Biochemist: Which surface of the target does the binder cover?

Structural biologist: The target is a bacterial PilZ domain-containing protein, and the binder, an antibody Fv, lies across two of its loops and the neighbouring strands. The structures and binding outcomes here are all computed, and none is measured.

Biochemist: The target sequence is: MNTTLLPPERRRNSRIPLVISVRERSASGVVMCVATDISESGMALKRASDSMAPSPVILEFSLPGIEGLVRVTARFIRQIQTASVQLGAVRFDSVPESLNGWLAQCGHSPMT

The starting Fv is: VH: EVQLVQSGAELKKPGESLKISCKASGYSFTSYVIVWVRQMPGEGLEWMGSIYPSNSKPRYSLSFEGRVTFSVDKSTTTAYLQWSSLKVSDSAIYYCARAQIGDNQGIIYDPWGQGTLVTVSS VL: DIVMTQSPSSLSASVGDRVTITCRASQSIDRFLNWYQQKPGKAPKVLIYAASSLQSGIPSRFSGSGSGSHFTLTISSLQPEDFATYYCQETYSVPNITFGQGTKVEIK

Co-folded model of the target and the binder:
Amino acid sequence: MNTTLLPPERRRNSRIPLVISVRERSASGVVMCVATDISESGMALKRASDSMAPSPVILEFSLPGIEGLVRVTARFIRQIQTASVQLGAVRFDSVPESLNGWLAQCGHSPMT
Amino acid sequence: EVQLVQSGAELKKPGESLKISCKASGYSFTSYVIVWVRQMPGEGLEWMGSIYPSNSKPRYSLSFEGRVTFSVDKSTTTAYLQWSSLKVSDSAIYYCARAQIGDNQGIIYDPWGQGTLVTVSS
Amino acid sequence: DIVMTQSPSSLSASVGDRVTITCRASQSIDRFLNWYQQKPGKAPKVLIYAASSLQSGIPSRFSGSGSGSHFTLTISSLQPEDFATYYCQETYSVPNITFGQGTKVEIK
């Protein structure tokens, strides 16, 4: 094992660049989004909507290596309308164990 | 205390207009969707549609599109349901409710208003 | 589009009985299923959400189970105050949400 590897907690906080489709579910309907990154605490979204999202929302998405949909409750910490898209940053309320496991593998050091 | 308080019972004739209200208190009005539900005498619950106060955007059930109008007044934290021309078949109890998300990613209606009885008779 | 069918339409039971009400969806709705109780002259109130999560303040004799297209509400020991009509509700097809037709529970 390489003992010069960085501590797991630092790697766990890193944003992972990722382009995936995300369904944003609420009582007002489903908004299709594209995630541009993901971390243990949240996600950056390009939203196919010109309206502010309710908060919280349910996010649904698939990840490589996980069977079925991942679902997480999230709250927007920022929503910004640009000329062409609406951008959002969300914080997860509670992170499913499957997502935590997946994130740990992406930041994996062989001996943590 | 989170509450939805609806306007009182209405007795109307066919062809008349009507606007009933649902006053919200105890929470951030613009953060939650308001839904409208009809219950005809002796029958079950029927979703009429919803409105999101943040953008005032309504959504209607196919059965109600073109028949009713939803609106909100953010300054009074009040949602409205209105008809331009009532029919006898509009006689029912009308509920408003707040939609929220529970801990386990469930969408729930809580709380409900007490209901508004609308009677349309010639 | 989603048709929610409850069974039975009505039932009579004695205090202390175990009561089971079923709700079937015309397509899979995952676990997006709620149960409501409505007493005469009152607004409905939520008992169970997300198929099996008990709402705060609801007695533990109420439980829900199921996923996909078949769901049950169980009252483990029926009490006199449980005389009511019970409705299931899917929340999968947002914003267009569907209620079941209701089940009336009468206590002998």
């Amino acid at each position: 094992m390489n003992t010069t590897l960085l501590p797991p907690e630092r790697r766990r906080n890193s944003r992972i660049p990722l382009v995936i489709s995300v369904r944003e579910r609420s009582a007002s309907g489903v908004v299709m989004c594209v995630a541009t990154d993901i971390s243990e605490s949240g996600m950056a979204l390009k939203r196919a909507s010109d309206s502010m999202a309710p908060s919280p929302v349910i996010l649904e998405f698939s990840l490589p290596g996980i069977e079925g949909l991942v679902r997480v409750t999230a709250r927007f910490i920022r929503q910004i309308q640009t000329a062409s898209v609406q951008l959002g940053a969300v914080r997860f309320d509670s992170v499913p164990e499957s997502l935590n496991g997946w994130l740990a593998q992406c930041g994996h050091s062989p001996m943590t | 205390e989170v509450q939805l308080v609806q306007s009182g019972a209405e007795l109307k004739k066919p062809g008349e207009s009507l606007k009933i209200s649902c006053k919200a208190s105890g929470y951030s009005f613009t953060s939650y969707v308001i839904v409208w539900v009809r219950q005809m005498p002796g029958e079950g619950l029927e979703w009429m549609g919803s409105i999101y106060p943040s953008n005032s955007k309504p959504r209607y059930s196919l059965s109600f599109e073109g028949r009713v109008t939803f609106s909100v007044d953010k300054s009074t934290t009040t949602a409205y349901l209105q008809w331009s021309s009532l029919k006898v078949s509009d006689s029912a109890i009308y509920y408003c409710a707040r939609a929220q998300i529970g801990d386990n990613q469930g969408i729930i209606y809580d709380p409900w208003g007490q209901g508004t009885l609308v009677t349309v008779s010639s | 589009d989603i048709v929610m069918t409850q069974s039975p339409s009505s039932l009579s039971a004695s205090v202390g009985d175990r009561v089971t009400i079923t709700c079937r969806a015309s397509q899979s709705i995952d676990r997006f299923l709620n149960w409501y109780q409505q007493k005469p002259g009152k607004a409905p109130k939520v008992l169970i959400y997300a198929a099996s999560s008990l709402q705060s303040g609801i007695p533990s004799r109420f439980s829900g189970s199921g996923s996909g297209s078949h769901f049950t509400l169980t009252i483990s020991s029926l009490q006199p105050e449980d005389f009511a009509t019970y409705y299931c509700q899917e929340t999968y097809s947002v914003p267009n949400i569907t209620f079941g037709q209701g089940t009336k529970v009468e206590i002998k």

Numbering is sequential along each chain, with H: for heavy, L: for light and no prefix for the target. What does the first candidate do, with V to T at position L:94?

Structural biologist: Predicted binding is essentially unchanged. In CDR-L3, valine rests against S26 and G29. The similarly shaped threonine keeps G29 and hydrogen-bonds to the backbone of S26 and A27, perhaps only repaying the cost of shedding water. The starting design remains the incumbent, our best so far.

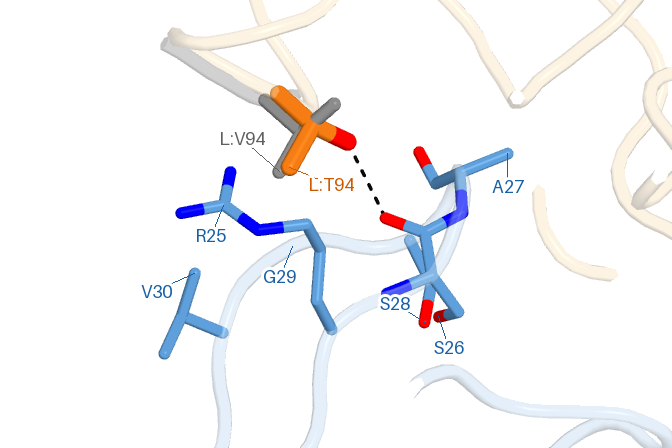
V to T at L:94 beside target residues R25 to V30, with the old side chain gray, the new one orange and the target blue. The close-ups each come from a single predicted structure, whose polar contacts are dashed; a bond that most other predictions lack is treated as absent in the text.

Biochemist: What about F to D at position L:32 with P to F at position L:95?

Structural biologist: That pair is predicted to weaken binding. The L:F32 ring lies against R25 and R71; aspartate forms salt bridges with both but sits near the like-charged E60. L:F95 loses proline's contacts with S28 and G29. The pose shifts, giving up hydrogen bonds to R25 and A53 while making others, so either replacement could be responsible.

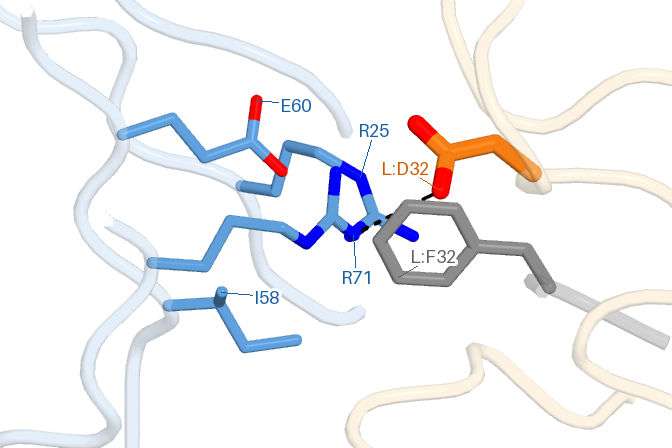
F to D at L:32, with R25, I58, E60 and R71.

Biochemist: And Y to N at position H:52 with D to S at position L:30?

Structural biologist: Binding is expected to weaken. In CDR-H2, H:Y52 leans on P54 and hydrogen-bonds to the A53 backbone, whereas asparagine offers just a hydrogen bond to the M52 backbone. Serine at L:30 also gives up the salt bridge to R71. Both losses could matter.

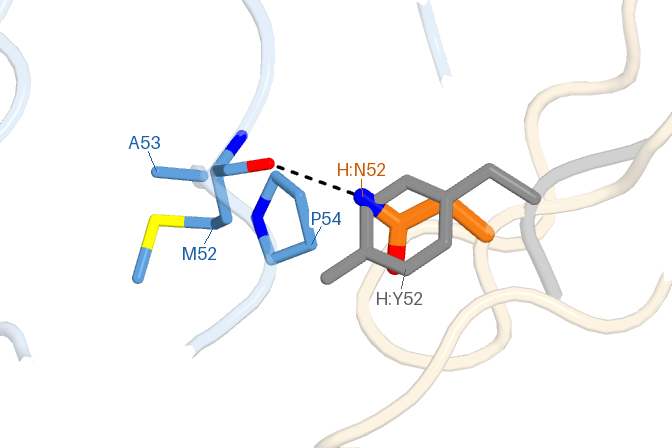
Y to N at H:52, with M52, A53 and P54.

Biochemist: How does R to Y at position H:59 fare with Y to P at position L:92?

Structural biologist: It is predicted to weaken binding greatly, and no reliable pose emerges. In the incumbent, H:R59 only grazes S28, while the L:Y92 backbone hydrogen-bonds to R25. Proline may distort that stretch of CDR-L3, though the tyrosine could also contribute.

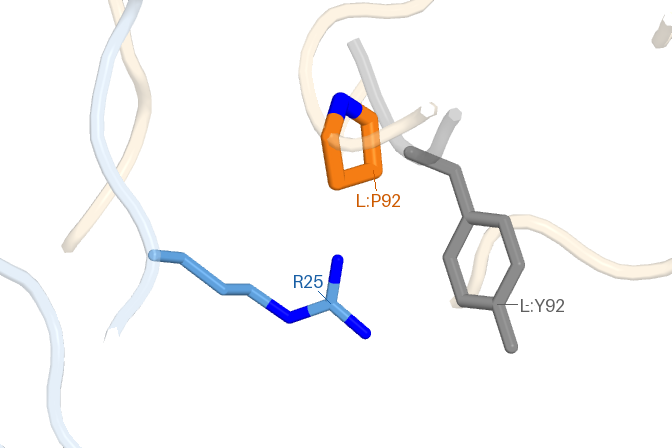
Y to P at L:92, with R25.

Biochemist: Next is I to V at position H:107 with T to S at position L:91.

Structural biologist: The prediction is weaker binding. In CDR-H3, H:I107 spans S26, A27 and I58. The shorter valine no longer reaches I58, and H:Q105 loses it too. Either residue at L:91 hardly meets R25, so I suspect the lost hydrophobic contact, although the replacements come together.

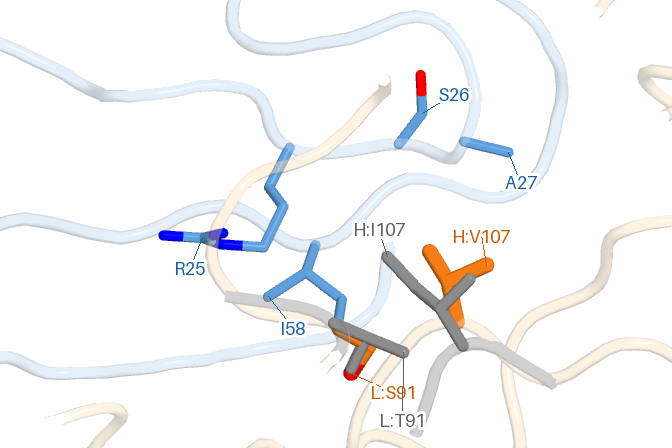
I to V at H:107 and T to S at L:91, with R25, S26, A27 and I58.

Biochemist: Suppose we combine V to S at position H:33, I to P at position H:107, Y to L at position H:109 and D to S at position L:30?

Structural biologist: Together they are predicted to weaken binding sharply, leaving the pose uncertain. H:Y109 has no lasting target contact, but the others do: H:V33 with A27 and S28, H:I107 with S26, A27 and I58, and L:D30 with R71. Disturbing so much at once may explain it.

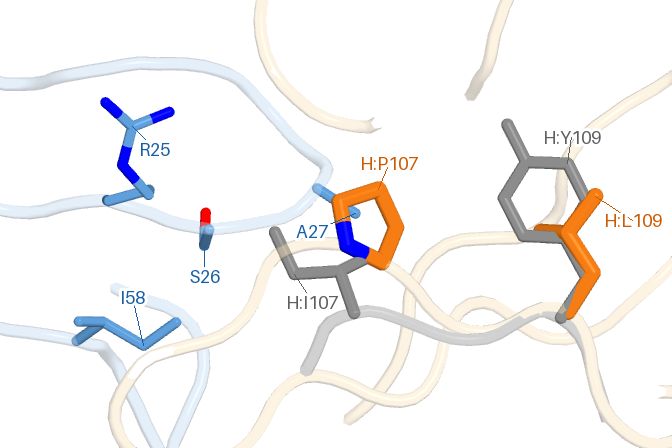
I to P at H:107 and Y to L at H:109, overlaid on the earlier design's pose, with R25, S26, A27 and I58.

Biochemist: What comes of V to T at position H:33 with Q to Y at position H:105?

Structural biologist: Modelled binding stays about level, so the incumbent stands. Threonine keeps valine's contact with A27 and now hydrogen-bonds to S28. Tyrosine keeps glutamine's contact with I58 and adds R71. The contacts don't explain why these additions bring no gain.

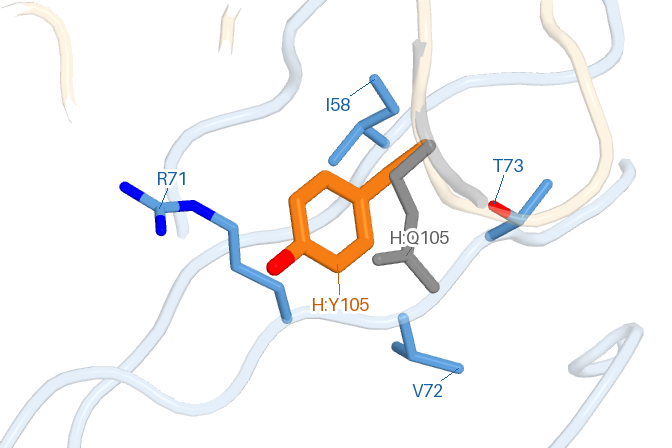
Q to Y at H:105, with I58, R71, V72 and T73.

Biochemist: And P to Q at position L:95, alone?

Structural biologist: A large loss of binding is predicted, with no dependable pose. Proline fits against S28 and G29 and restricts its own backbone. I infer that it holds CDR-L3 in shape against the target loop, which a flexible, polar glutamine does poorly.

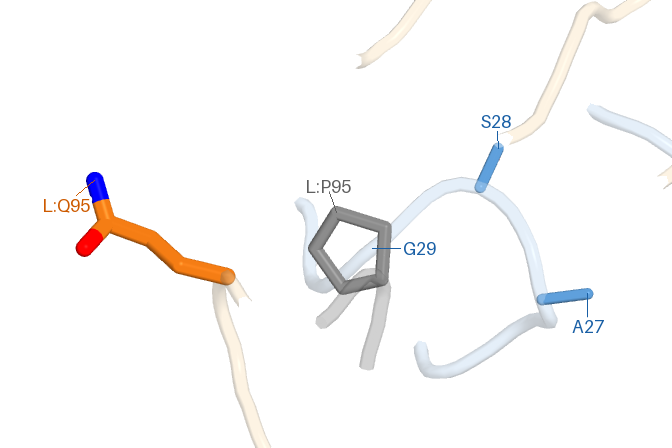
P to Q at L:95, overlaid on the earlier design's pose, with A27, S28 and G29.

Biochemist: What about Q to F at position H:105 with I to V at position L:97?

Structural biologist: This candidate is predicted to strengthen binding and becomes the incumbent, carrying both replacements forward. Where glutamine meets only I58, phenylalanine covers I58, R71 and V72, a patch of largely nonpolar atoms that suits a ring. L:97 makes no consistent target contact either way, so phenylalanine is the likelier cause. The earlier tyrosine brings no predicted gain, but it lacks the V72 contact and has a different partner replacement.

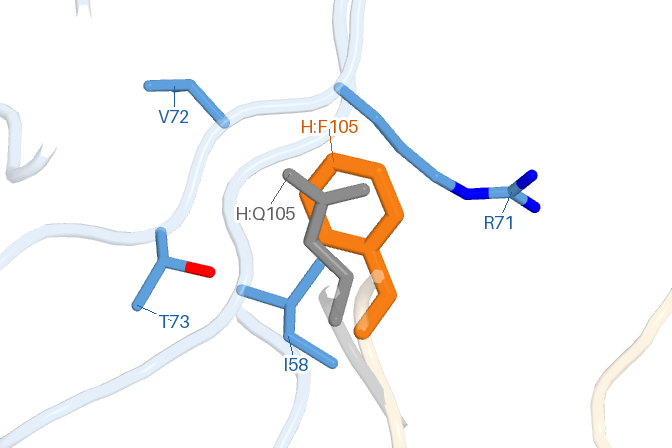
Q to F at H:105, with I58, R71, V72 and T73.

Biochemist: How about Y to W at position L:92?

Structural biologist: It leaves predicted binding much as it is, and tyrosine stays. Tryptophan preserves the backbone hydrogen bond to R25 and also lies against that arginine. The main chain seems to matter more here than ring size.

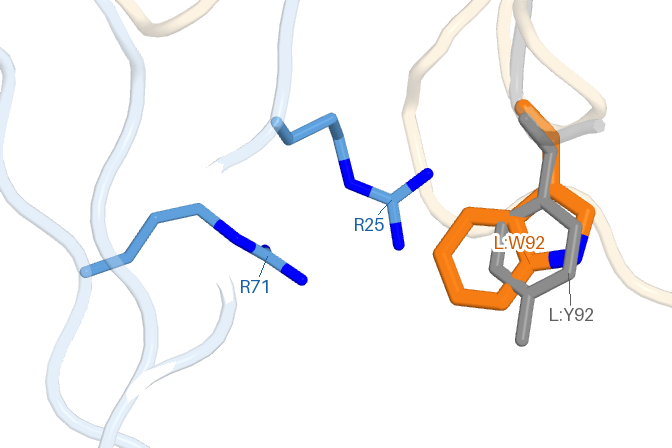
Y to W at L:92, with R25 and R71.

Biochemist: And S to D at position H:50?

Structural biologist: That is predicted to weaken binding severely. Both residues only brush A27. Elsewhere, H:R59 gains contact with S28 and L:P95 loses G29, which hardly explains so large an effect. One possibility is that the carboxylate is poorly solvated in this spot.

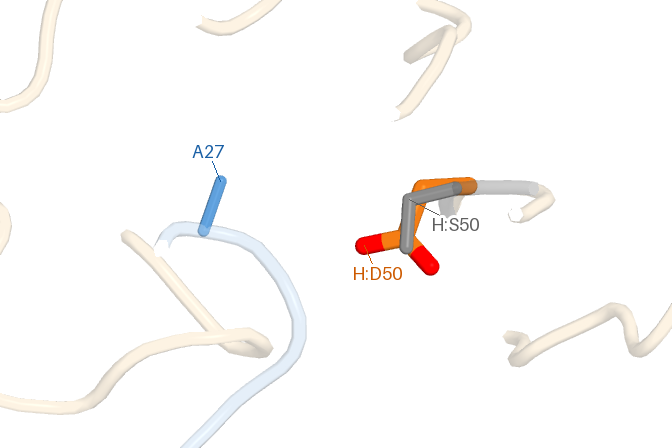
S to D at H:50, with A27.

Biochemist: What does V to G at position L:94 do?

Structural biologist: Weaker binding is expected. In the incumbent, valine touches S26, A27 and G29; glycine merely skims G29 and V30, and the neighbouring L:P95 loses S28 and G29. Since threonine is tolerated, a small branched side chain probably helps seat this loop.

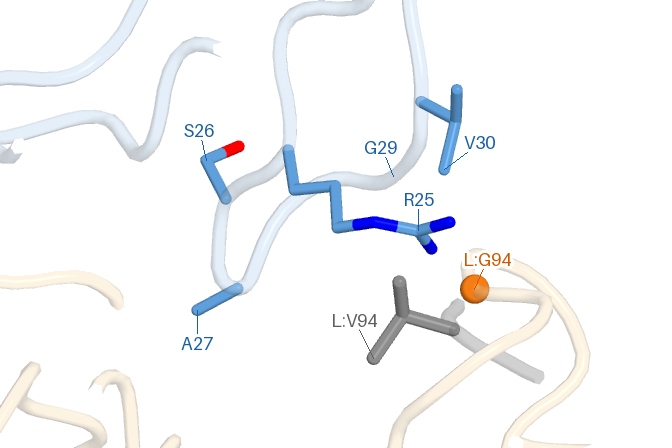
V to G at L:94, with R25, S26, A27, G29 and V30.

Biochemist: Now take N to D at position H:55.

Structural biologist: This replacement is predicted to strengthen binding, giving a new incumbent. Asparagine hydrogen-bonds to S51, whereas aspartate bonds to the M52 backbone and rests against that methionine, as H:Y52 now does too. A carboxylate is a good acceptor for a backbone NH, which may secure this loop despite small contact losses at S28 and R25.

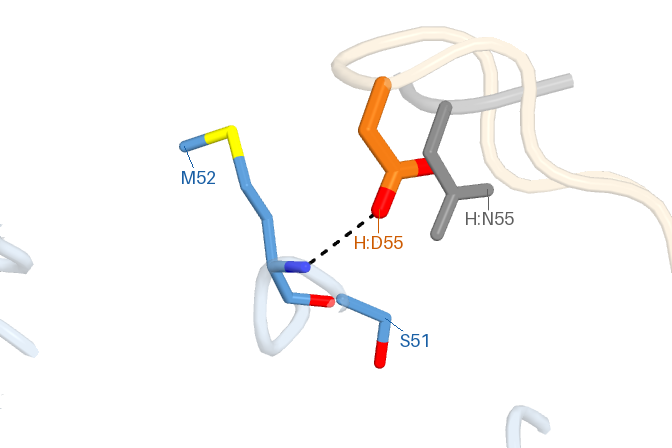
N to D at H:55, with S51 and M52.

Biochemist: What happens with S to G at position H:54, Q to V at position H:100, I to V at position H:101 and D to S at position H:103?

Structural biologist: The set is predicted to strengthen binding, and all four pass into the incumbent. H:54 remains at the fringe of M52, and H:100 and H:103 have no persistent target contact before or after. Valine at H:101 keeps P56 and I58 but lets go of V57. Meanwhile, H:S31 gains a main-chain hydrogen bond with the S55 backbone. The loops may settle better, but no single replacement can take the credit.

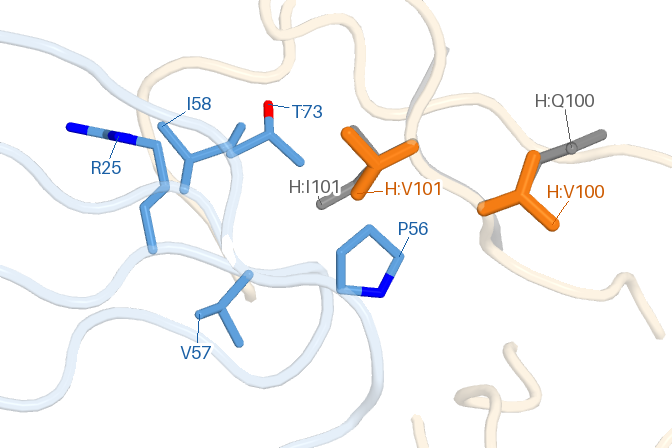
I to V at H:101 and Q to V at H:100, with R25, P56, V57, I58 and T73.

Biochemist: And R to K at position H:59 with P to L at position L:95?

Structural biologist: Predicted binding weakens. Lysine keeps the hydrogen bond that arginine now makes to the S28 backbone, and leucine keeps proline's contacts with S28 and G29. Elsewhere, H:K57 loses S51 and H:I107 loses A27, while other contacts form. Losing proline's rigidity would fit the earlier results, but the contacts don't settle it.

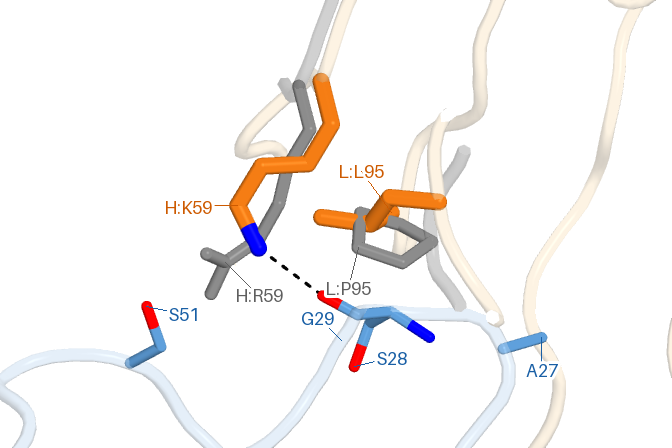
P to L at L:95 and R to K at H:59, with A27, S28, G29 and S51.

Biochemist: What of Y to P at position H:52 with G to Q at position H:54?

Structural biologist: They are predicted to weaken binding. Tyrosine covers M52, A53 and P54 and hydrogen-bonds to the A53 backbone; proline only grazes S28. Glutamine reaches M52 better than glycine, but H:D55 loses its packing there and H:K57 loses S51. As with asparagine at H:52, the missing ring is a plausible cause.

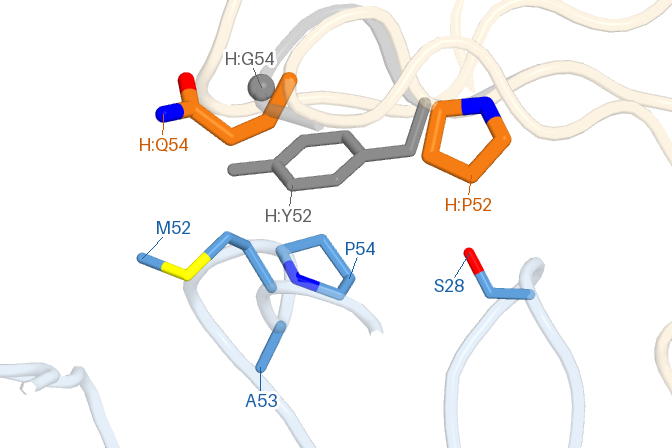
Y to P at H:52 and G to Q at H:54, with S28, M52, A53 and P54.

Biochemist: Which design comes out best overall?

Structural biologist: The incumbent carrying H:G54, H:D55, H:V100, H:V101, H:S103, H:F105 and L:V97. It is predicted to bind far more strongly than the starting design, with a confidently modelled interface.

Its sequence is: VH: EVQLVQSGAELKKPGESLKISCKASGYSFTSYVIVWVRQMPGEGLEWMGSIYPGDSKPRYSLSFEGRVTFSVDKSTTTAYLQWSSLKVSDSAIYYCARAVVGSNFGIIYDPWGQGTLVTVSS VL: DIVMTQSPSSLSASVGDRVTITCRASQSIDRFLNWYQQKPGKAPKVLIYAASSLQSGIPSRFSGSGSGSHFTLTISSLQPEDFATYYCQETYSVPNVTFGQGTKVEIK

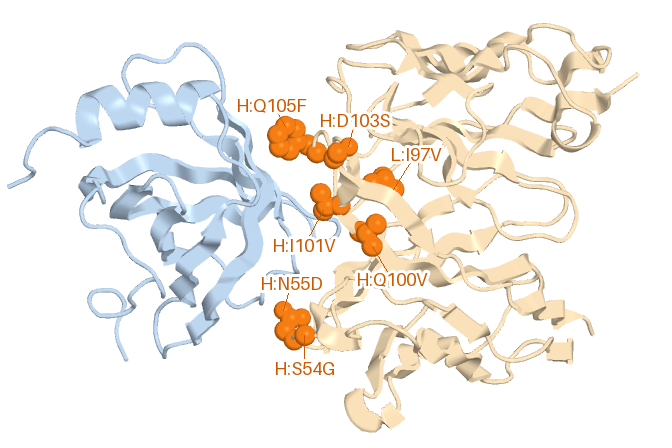
The whole final complex, with the target pale blue, the binder pale orange and side chains that differ from the start as orange spheres.

Biochemist: So what does this target want from a binder?

Structural biologist: The predictions favor nonpolar cover around I58, with phenylalanine at H:105, isoleucine at H:107 and valine accepted at H:101. Along M52 to P54, they favor tyrosine at H:52 and aspartate at H:55, both bonding to the target backbone, with H:K57 nearby pairing with D50.

Against S26 to G29, they favor proline at L:95 and valine or threonine at L:94. The arginines R25 and R71 are met by the L:F32 ring, the backbone of an aromatic L:92 and the charge of L:D30, though the first and last are only ever replaced alongside other residues.

The clearest things to avoid are aspartate at H:50, glutamine at L:95 and glycine at L:94. Combinations that remove the H:52 ring, shorten H:107 or put proline at L:92 also fare poorly. Extra hydrogen bonds or salt bridges do not by themselves promise stronger predicted binding.